Q: The target is an Arm DNA-binding domain-containing protein from Xanthomonas cassavae.

Target sequence: MGLITDAKARSLSPGGQAVPHGVITGLTLHPSPSQKGQGKWVLRYVSPATGKRRNAGLGAYPEVGIALAGKLAREMREQIAGGQDPLEVKAADHAKPKTPTFQEAAELLHAELRKL

Starting nanobody, numbered sequentially along the chain: QVQLQESGGGLVQAGGSLRLSCTASGRTSSILEMGWFRQAPGKEREFVATVMMSADTTDYADSVKGRFTISRDNAKNTVYLQMNSLKPEDTAVYYCAAELSYDFTDDDEFRYWGQGTQVTVSS

Predicted structure:
């Protein structure tokens, strides 16, 4: 089964059958319960720390598009392969000082360049 | 918001069968996964079986594999637990549980629970 297309994703019935991303094992798009053409990306995996099956949400389609969902899931699969549970890593990141957004980082860079 | 109502519990002799039902109401189309848990007196609640509502993926506790079967009927917003070859150690209150696709943040936790239905297996 190949990579899901935007045409396919937008055609899913509200509350209907989830469909695989097509490239990343365990990654599926679950249709919105009420709004056609919208859904939520879910990665189902087995935690390497506990052996327990878990579901990780990767954001909403279409805000998180097909390519971005695949990239995020691949990063989580790499964590799993390295023995880390992606949801434990995500929880630890919420305990750290907030990393600036791309726009915040760009503004800091612009301020530094003005000093030169 | 999802409400869950179990039915089908009762008293049965060892070796017998029961079929539990759990009907969901409210925002049922947003349910990701439903399942059954059980709790015997003085013991911790334990996982029995789950099914994903938009896929055919199921999972079972080792203690019930081959004896219990979970199934779903999405048109009726209902999941079933067929319990065969029942043993006295299956005696417990059986709880239906659900996790929604848009509500989970710790996605190994079921957030909605029914009131429970008693299953008693006599020797």
């Amino acid at each position: 089964m190949g990579l899901i297309t935007d045409a396919k994703a937008r055609s899913l019935s509200p509350g209907g059958q989830a469909v695989p991303h097509g490239v990343i094992t365990g990654l599926t798009l679950h249709p919105s319960p009420s709004q056609k053409g919208q859904g939520k990306w879910v990665l189902r995996y087995v935690s390497p720390a506990t052996g327990k099956r878990r579901n990780a949400g990767l954001g909403a389609y279409p805000e998180v598009g097909i390519a971005l969902a695949g990239k995020l899931a691949r990063e989580m699969r790499e964590q799993i392969a390295g023995g880390q549970d992606p949801l434990e890593v995500k929880a630890a990141d919420h305990a750290k000082p907030k990393t600036p957004t791309f726009q915040e980082a760009a503004e800091l860079l612009h301020a530094e360049l003005r000093k030169l | 918001q999802v409400q869950l109502q179990e039915s089908g519990g009762g008293l049965v002799q060892a070796g017998g069968s029961l079929r539990l039902s759990c009907t969901a109401s409210g925002r049922t189309s947003s349910i990701l996964e439903m399942g059954w848990f059980r709790q015997a007196p003085g013991k911790e609640r334990e996982f029995v079986a789950t099914v994903m509502m938009s896929a055919d993926t199921t999972d079972y506790a080792d203690s019930v594999k081959g004896r219990f079967t979970i199934s779903r009927d999405n048109a009726k917003n209902t999941v079933y637990l067929q319990m065969n070859s029942l043993k006295p150690e299956d005696t417990a209150v059986y709880y239906c549980a659900a996790e929604l696709s848009y509500d989970f943040t710790d996605d190994d936790e079921f957030r909605y629970w029914g009131q429970g239905t008693q299953v008693t297996v006599s020797s």

All structures and effects on binding here are a model's predictions, plausible perhaps, but not measurements.

What does E99Q/D103Y/D106S do in CDR3?

A: The predicted effect is positive, and this becomes the parent sequence. Binder Q99 hydrogen-bonds to target N55, which the glutamate only brushed. Y103 lies against target K40 and S106 grazes target L87, where neither aspartate had a lasting contact. The binder repositions, and its L32 leaves target H30 while its F104 leaves target V42 and A56. No single substitution can take the credit.

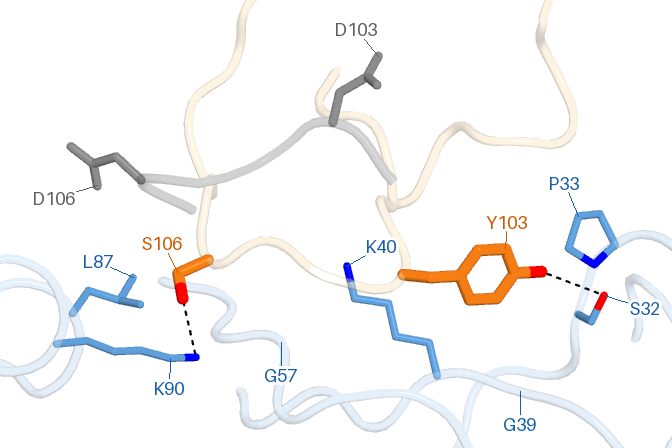
D103Y and D106S near target K40, G57 and L87, with old side chains gray, new ones orange and target residues blue. Each close-up shows one of several predicted models, with close polar atoms joined by dashes; a bond that most other predictions lack is treated as absent in the text.

Q: What about Y102D/T105I/R111D, also in CDR3?

A: It ranks far worse. Binder Y102 and T105 rest against target E107 in the parent, while R111 makes no lasting contact. The variant cannot be placed reliably on the target. An aspartate near that glutamate might be repelled, but this is only an inference.

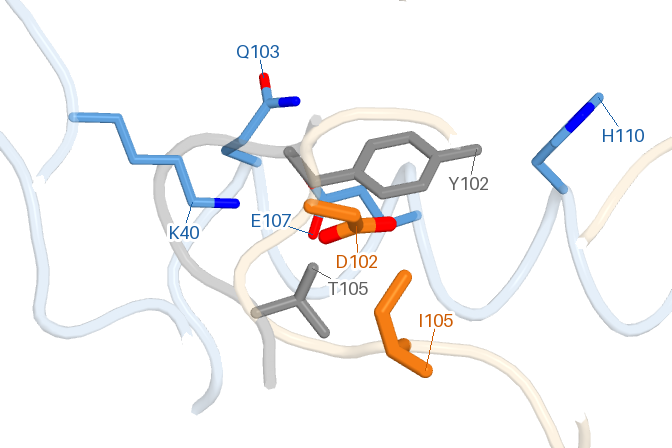
T105I and Y102D overlaid on the parent's pose, near target K40 and E107.

Q: And T50L in CDR2 with Y102L/T105L?

A: This is predicted to be strongly deleterious, with no trustworthy complex. Binder T50 only skims target R44, and the other substitutions again replace the residues against target E107. Leucine removes a hydroxyl at each position, though which loss matters, if any, is unclear.

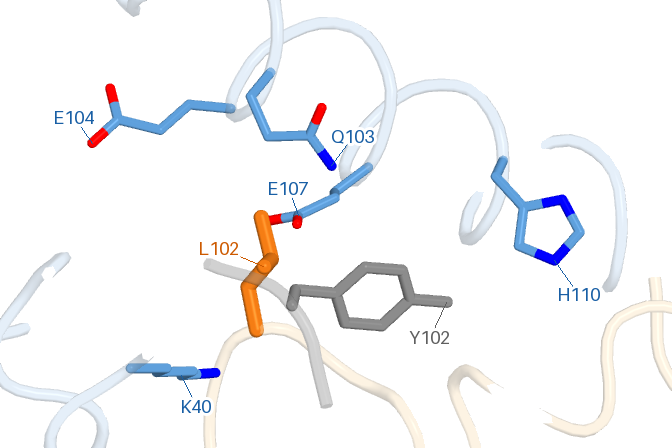
Y102L overlaid on the parent's pose, near target K40, E104 and E107.

Q: How does L32F/T105D/R111K fare?

A: It ranks worse. In CDR1, F32 meets target H30 and V42, whereas the leucine met N55. Binder D105 gives up target E107 for a glancing contact with G57, and position 111 stays out of the interface. As the binder moves, its Y103 loses target K40, so the aromatic ring's new contacts come with losses elsewhere.

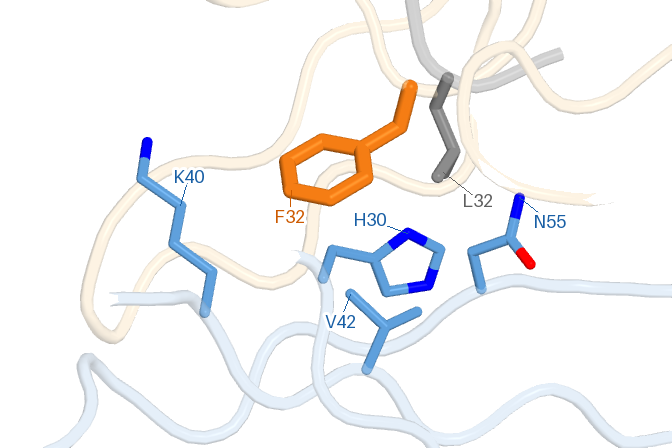
L32F among target H30, K40, V42 and N55.

Q: What happens with S106T alone?

A: It is predicted to strengthen binding and is carried forward. The serine grazed target L87, and the threonine lightly touches N55 and G57 instead. The binder resettles: its Y103 trades target K40 for a hydrogen bond to E63, and its D108 swaps a salt bridge with target R54 for a backbone hydrogen bond. Threonine's branched side chain may favor a different loop shape, since its own contacts explain little.

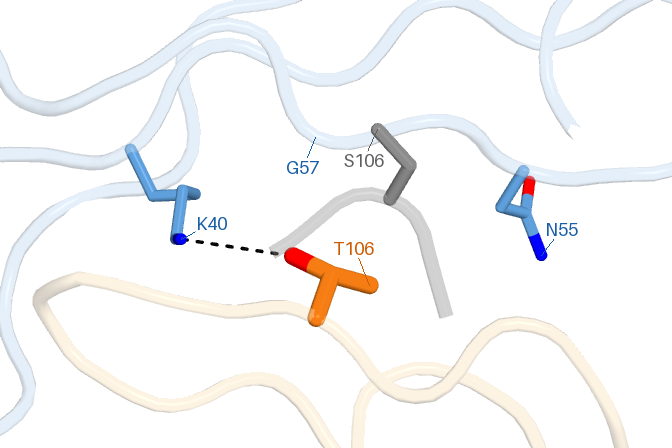
S106T near target K40, N55 and G57.

Q: Building on that, what of S54W/F104M/T105I?

A: The predicted effect is strongly negative, and no dependable pose emerges. In the parent, CDR2 residue S54 hydrogen-bonds backbone to backbone with A18 in a target loop. Tryptophan may be too bulky for so close an approach. Binder F104 and T105 have no stable contacts in this parent, but could still shape CDR3.

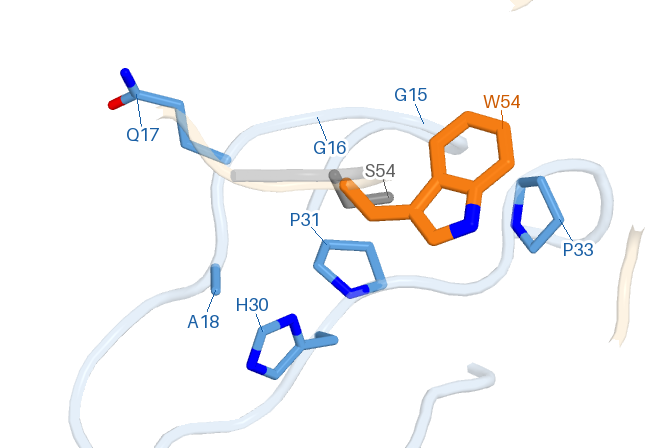
S54W beside target G16, Q17, A18 and H30.

Q: What does L32A/F104Y/R111Y give?

A: A far worse ranking, with the binder's placement uncertain. Its L32 now sits against H30, V42 and N55 on the target's strands, a patch that alanine is probably too short to cover. The tyrosines replace residues without lasting contacts, so their part is hard to judge.

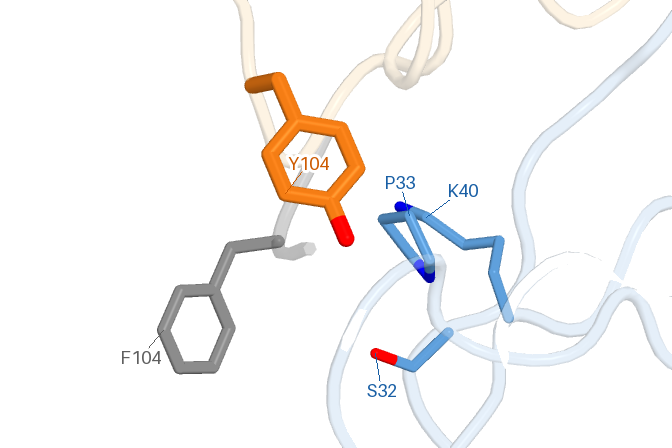
F104Y overlaid on the parent's pose, near target S32, P33 and K40.

Q: And T50P/Y102E/D108W?

A: Binding is predicted to weaken greatly, and no convincing complex forms. Binder T50 and Y102 only brush target R44 and K40 respectively, while D108 has its backbone hydrogen bond to target R54. Proline could distort the binder's strand at the start of CDR2, and tryptophan could crowd the approach to R54.

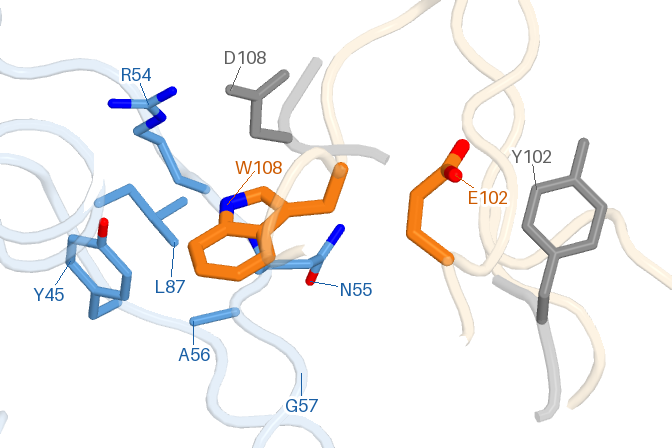
D108W and Y102E overlaid on the parent's pose, near target R54, N55 and L87.

Q: What is the outcome for S54A/Y102D/E109Q?

A: The set is predicted to be beneficial and becomes the parent. Binder Q109 lies along target R54 and hydrogen-bonds to the backbone of N55, where the glutamate had no stable contact. Unlike a carboxylate, its amide can donate a hydrogen bond. Binder A54 keeps the backbone link to target A18, and D102 grazes target K40 as the tyrosine did.

In the adjusted pose, binder D59 gains a salt bridge to target R44, and F104 settles against target V42 and N55. The binder's M52, T57 and Y103 lose their contacts with target N55, R44 and E63 respectively. Y102D also appeared in a set that ranked far worse, so its companions or the parent evidently matter.

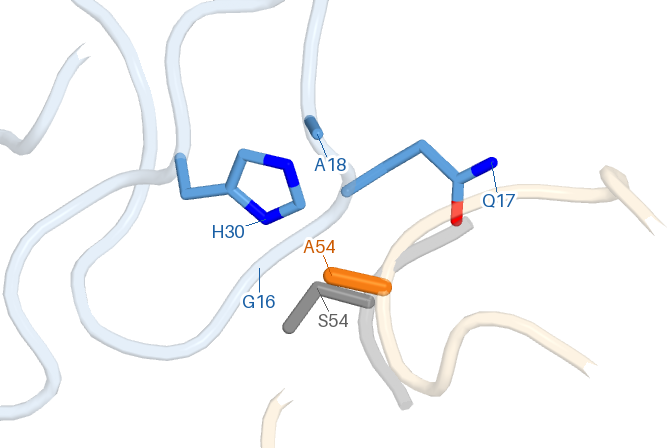
S54A beside target G16, Q17, A18 and H30.

Q: How about A54S/T106D/R111K?

A: It ranks much worse. The restored serine keeps the backbone bond to target A18, and position 111 still makes no lasting contact. Binder T106, however, has a backbone hydrogen bond to target R54 and rests against the helix at L87 and E88, whereas D106 only skims L87. Aspartate plausibly suits a leucine and a glutamate poorly. The binder also moves, breaking the salt bridge between its D59 and target R44.

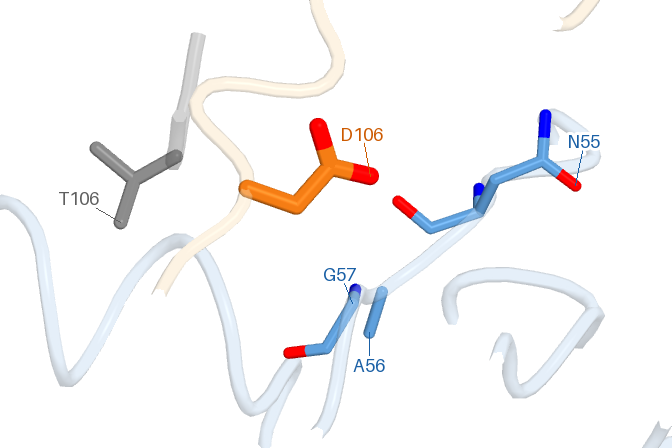
T106D near target N55, A56 and G57.

Q: What do S29P/S101D/D107W do together?

A: Their predicted effect is strongly negative. In CDR1, P29 keeps the serine's contact with target P33, and in CDR3, D101 turns a light touch on target K40 into a salt bridge. But W107 loses the aspartate's backbone hydrogen bond to target R54, merely brushing R54 and L87. Binder T106 comes off the helix, and D59 loses target R44. A new salt bridge does not guarantee a better design.

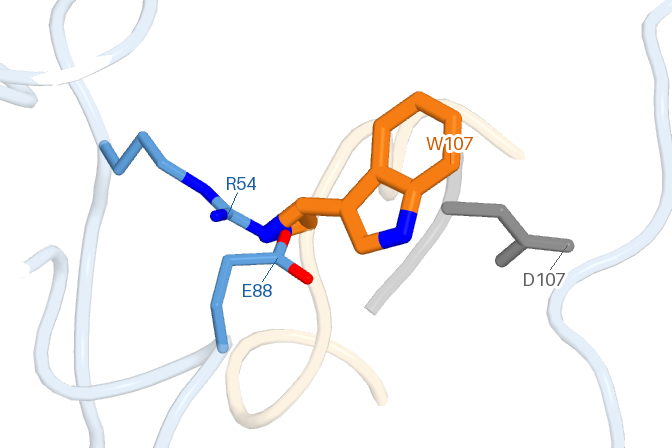
D107W near target R54 and E88.

Q: And T106Y by itself?

A: It is predicted to weaken binding substantially. The tyrosine reaches K90, A91 and H94 farther along the target helix, giving up the threonine's contacts with R54, L87 and E88. The displaced binder loses L32 against target H30, D59 against R44 and F104 against V42. The ring seems too large for the space threonine occupies.

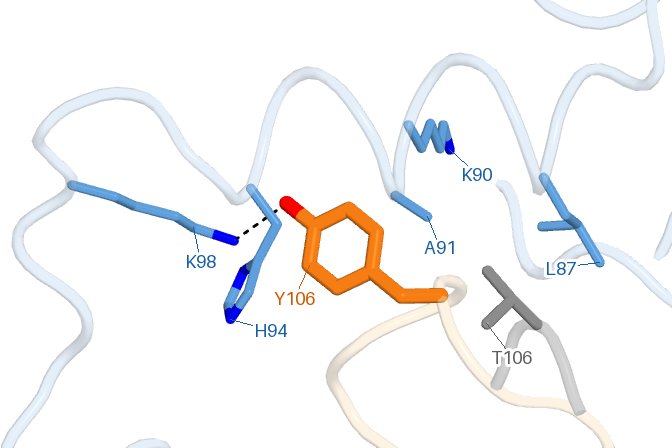
T106Y by target L87, K90, A91 and H94.

Q: What about D59Y in CDR2?

A: This substitution is predicted to be highly deleterious, leaving no reliable pose. Binder D59 forms salt bridges with target R44 and R53, and tyrosine has no negative charge to offer them. With nothing else changed, this suggests that the charge pairing anchors the interface.

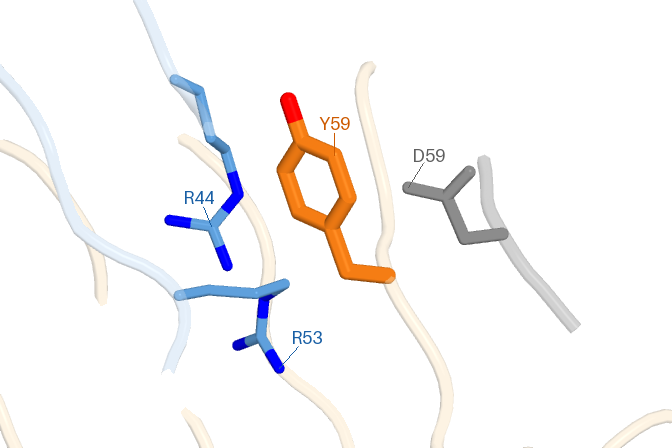
D59Y beside target R44 and R53.

Q: How does L32M/F104Y/Q109S compare?

A: It ranks far below the parent and cannot be positioned with confidence. Binder L32 covers target H30, V42 and N55, and F104 covers V42, N55, A56 and G57. Methionine is more flexible than leucine, tyrosine adds a polar hydroxyl, and serine is probably too short for Q109's bond to the target's N55 backbone. Any of these could contribute.

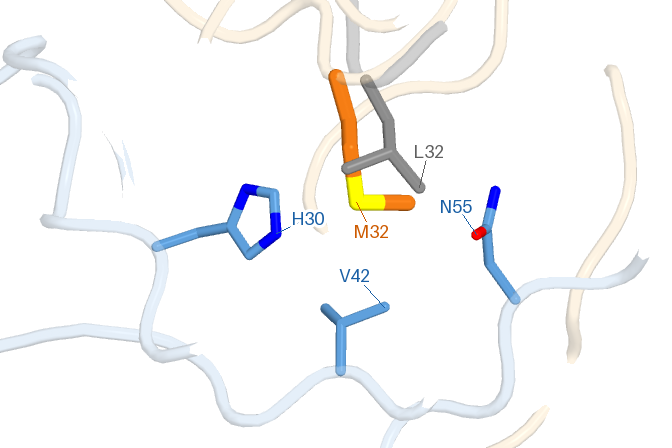
L32M among target H30, V42 and N55.

Q: And L32E/A54G/S101Q?

A: The predicted effect is again strongly negative, with no credible placement. Binder E32 would bring a charge to the partly nonpolar patch around target V42. Glycine at 54 could loosen the backbone that pairs with target A18. Binder S101 only grazes target K40, so its contacts say little about the glutamine.

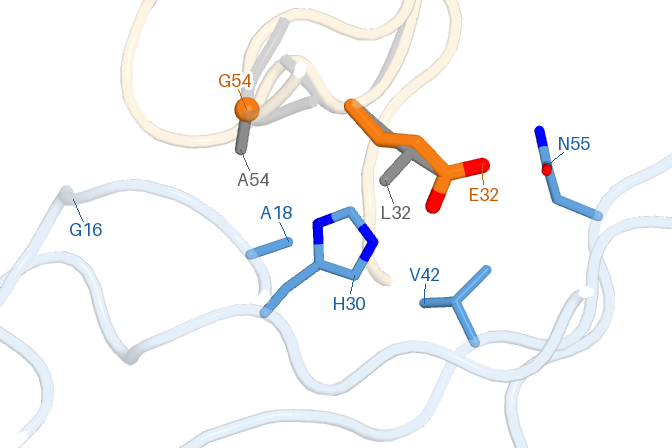
L32E and A54G overlaid on the parent's pose, near target A18, H30, V42 and N55.

Q: What comes of R27V/T57P/T105S, one in each CDR?

A: Binding is predicted to be much weaker, though the pose is broadly retained. Binder position 27 stays clear of the target, and P57 sits more closely against target R44 than the threonine did. S105 loses T105's backbone hydrogen bond to target R54 and only brushes K40. Binder D107 and Q109 also lose R54, and F104 loses target V42. This loosening of CDR3 may outweigh a new hydrogen bond from binder D56 to target Q17.

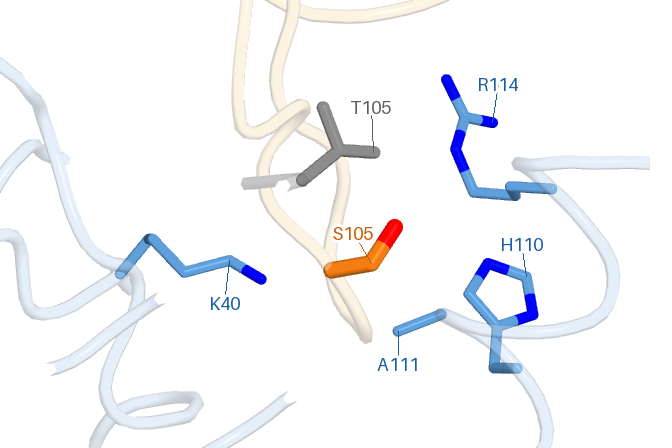
T105S near target K40, H110 and R114.

Q: What about S29H/E33L/F104I?

A: It ranks far worse, with no well-defined complex. In CDR1, E33 has a salt bridge to target R44 and a hydrogen bond to N55, and a leucine side chain can make neither. The set also changes binder S29 against target P33 and removes F104's flat ring from the target's strands, so the cause cannot be isolated.

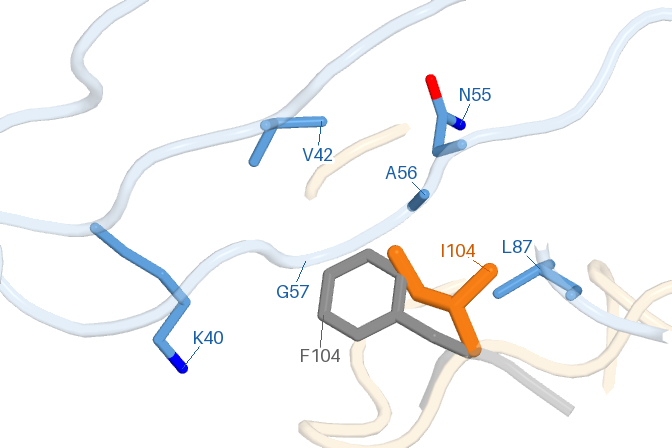
F104I overlaid on the parent's pose, near target V42, N55, A56 and G57.

Q: What does F104G do alone?

A: It is predicted to be strongly deleterious. The contacts with target V42, N55, A56 and G57 give way to a faint one with K40. The binder shifts, and although its D108 gains a salt bridge to target R54, T106 and D107 lose their backbone bonds to that residue. The phenylalanine probably both covers the target surface and holds CDR3 in shape.

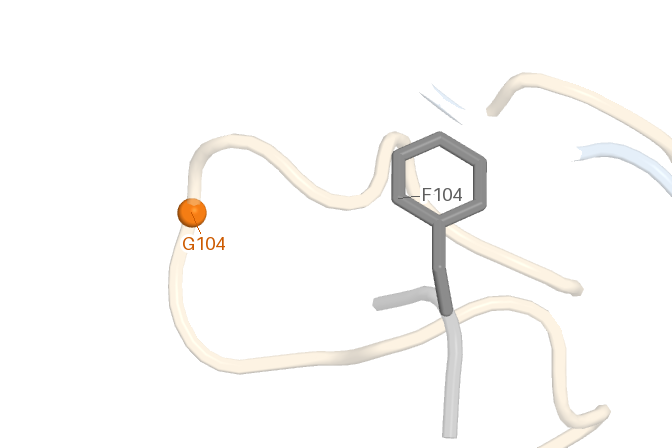
F104G, with no target residue close enough to be drawn.

Q: And L32Q/F104L/T105I?

A: The predictions rank it much worse and yield no dependable pose. Binder Q32 makes the side chain facing target V42 polar, and L104 offers less surface than the ring. Isoleucine keeps T105's branching but drops its hydroxyl, at a position whose backbone bonds to target R54. Their separate effects are unknown.

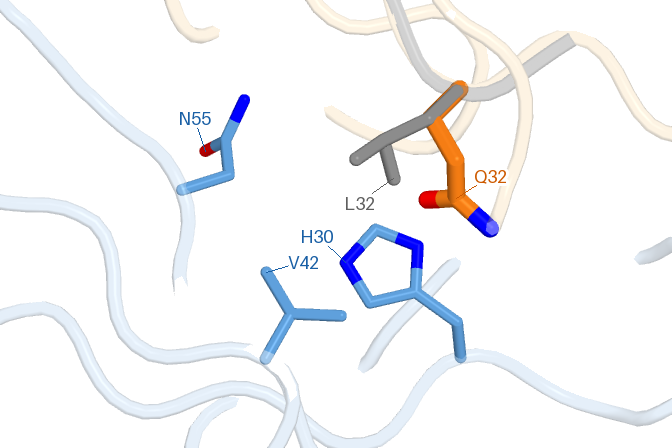
L32Q overlaid on the parent's pose, among target H30, V42 and N55.

Q: Which design is best overall?

A: The parent sequence reached with S54A/Y102D/E109Q. It carries S54A/E99Q/Y102D/D103Y/D106T/E109Q relative to the start, ranks far better, and has a confidently predicted interface.

Final sequence: QVQLQESGGGLVQAGGSLRLSCTASGRTSSILEMGWFRQAPGKEREFVATVMMAADTTDYADSVKGRFTISRDNAKNTVYLQMNSLKPEDTAVYYCAAQLSDYFTTDDQFRYWGQGTQVTVSS

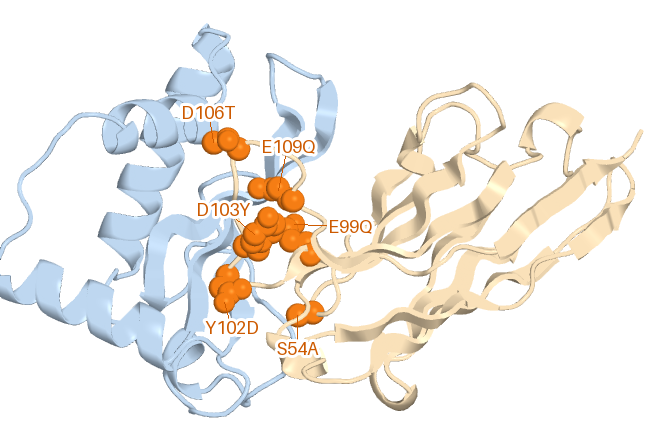
The whole final complex, with the target pale blue, the binder pale orange and side chains that differ from the start as orange spheres.

Q: What does this target want from a binder?

A: The predictions favor acidic side chains at binder positions 33 and 59, facing target R44 and, for D59, R53 too. They favor leucine at 32 and phenylalanine at 104 over the strand surface around target V42 and N55. In CDR3, the backbone of binder residues 105 to 107 hydrogen-bonds to target R54, with a compact threonine at 106 against target L87 and E88. Glutamines at 99 and 109 bond to target N55, and a small residue at 54 pairs its backbone with target A18, though these substitutions are only seen to help within sets.

The clearest things to avoid, from single substitutions, are losing the acid at 59, removing the ring at 104 and putting a bulky aromatic at 106. Every set that replaces L32 or T105 also ranks worse, with less certain blame. New contacts are not favored when they cost the binder its hold on the target's strands and arginines.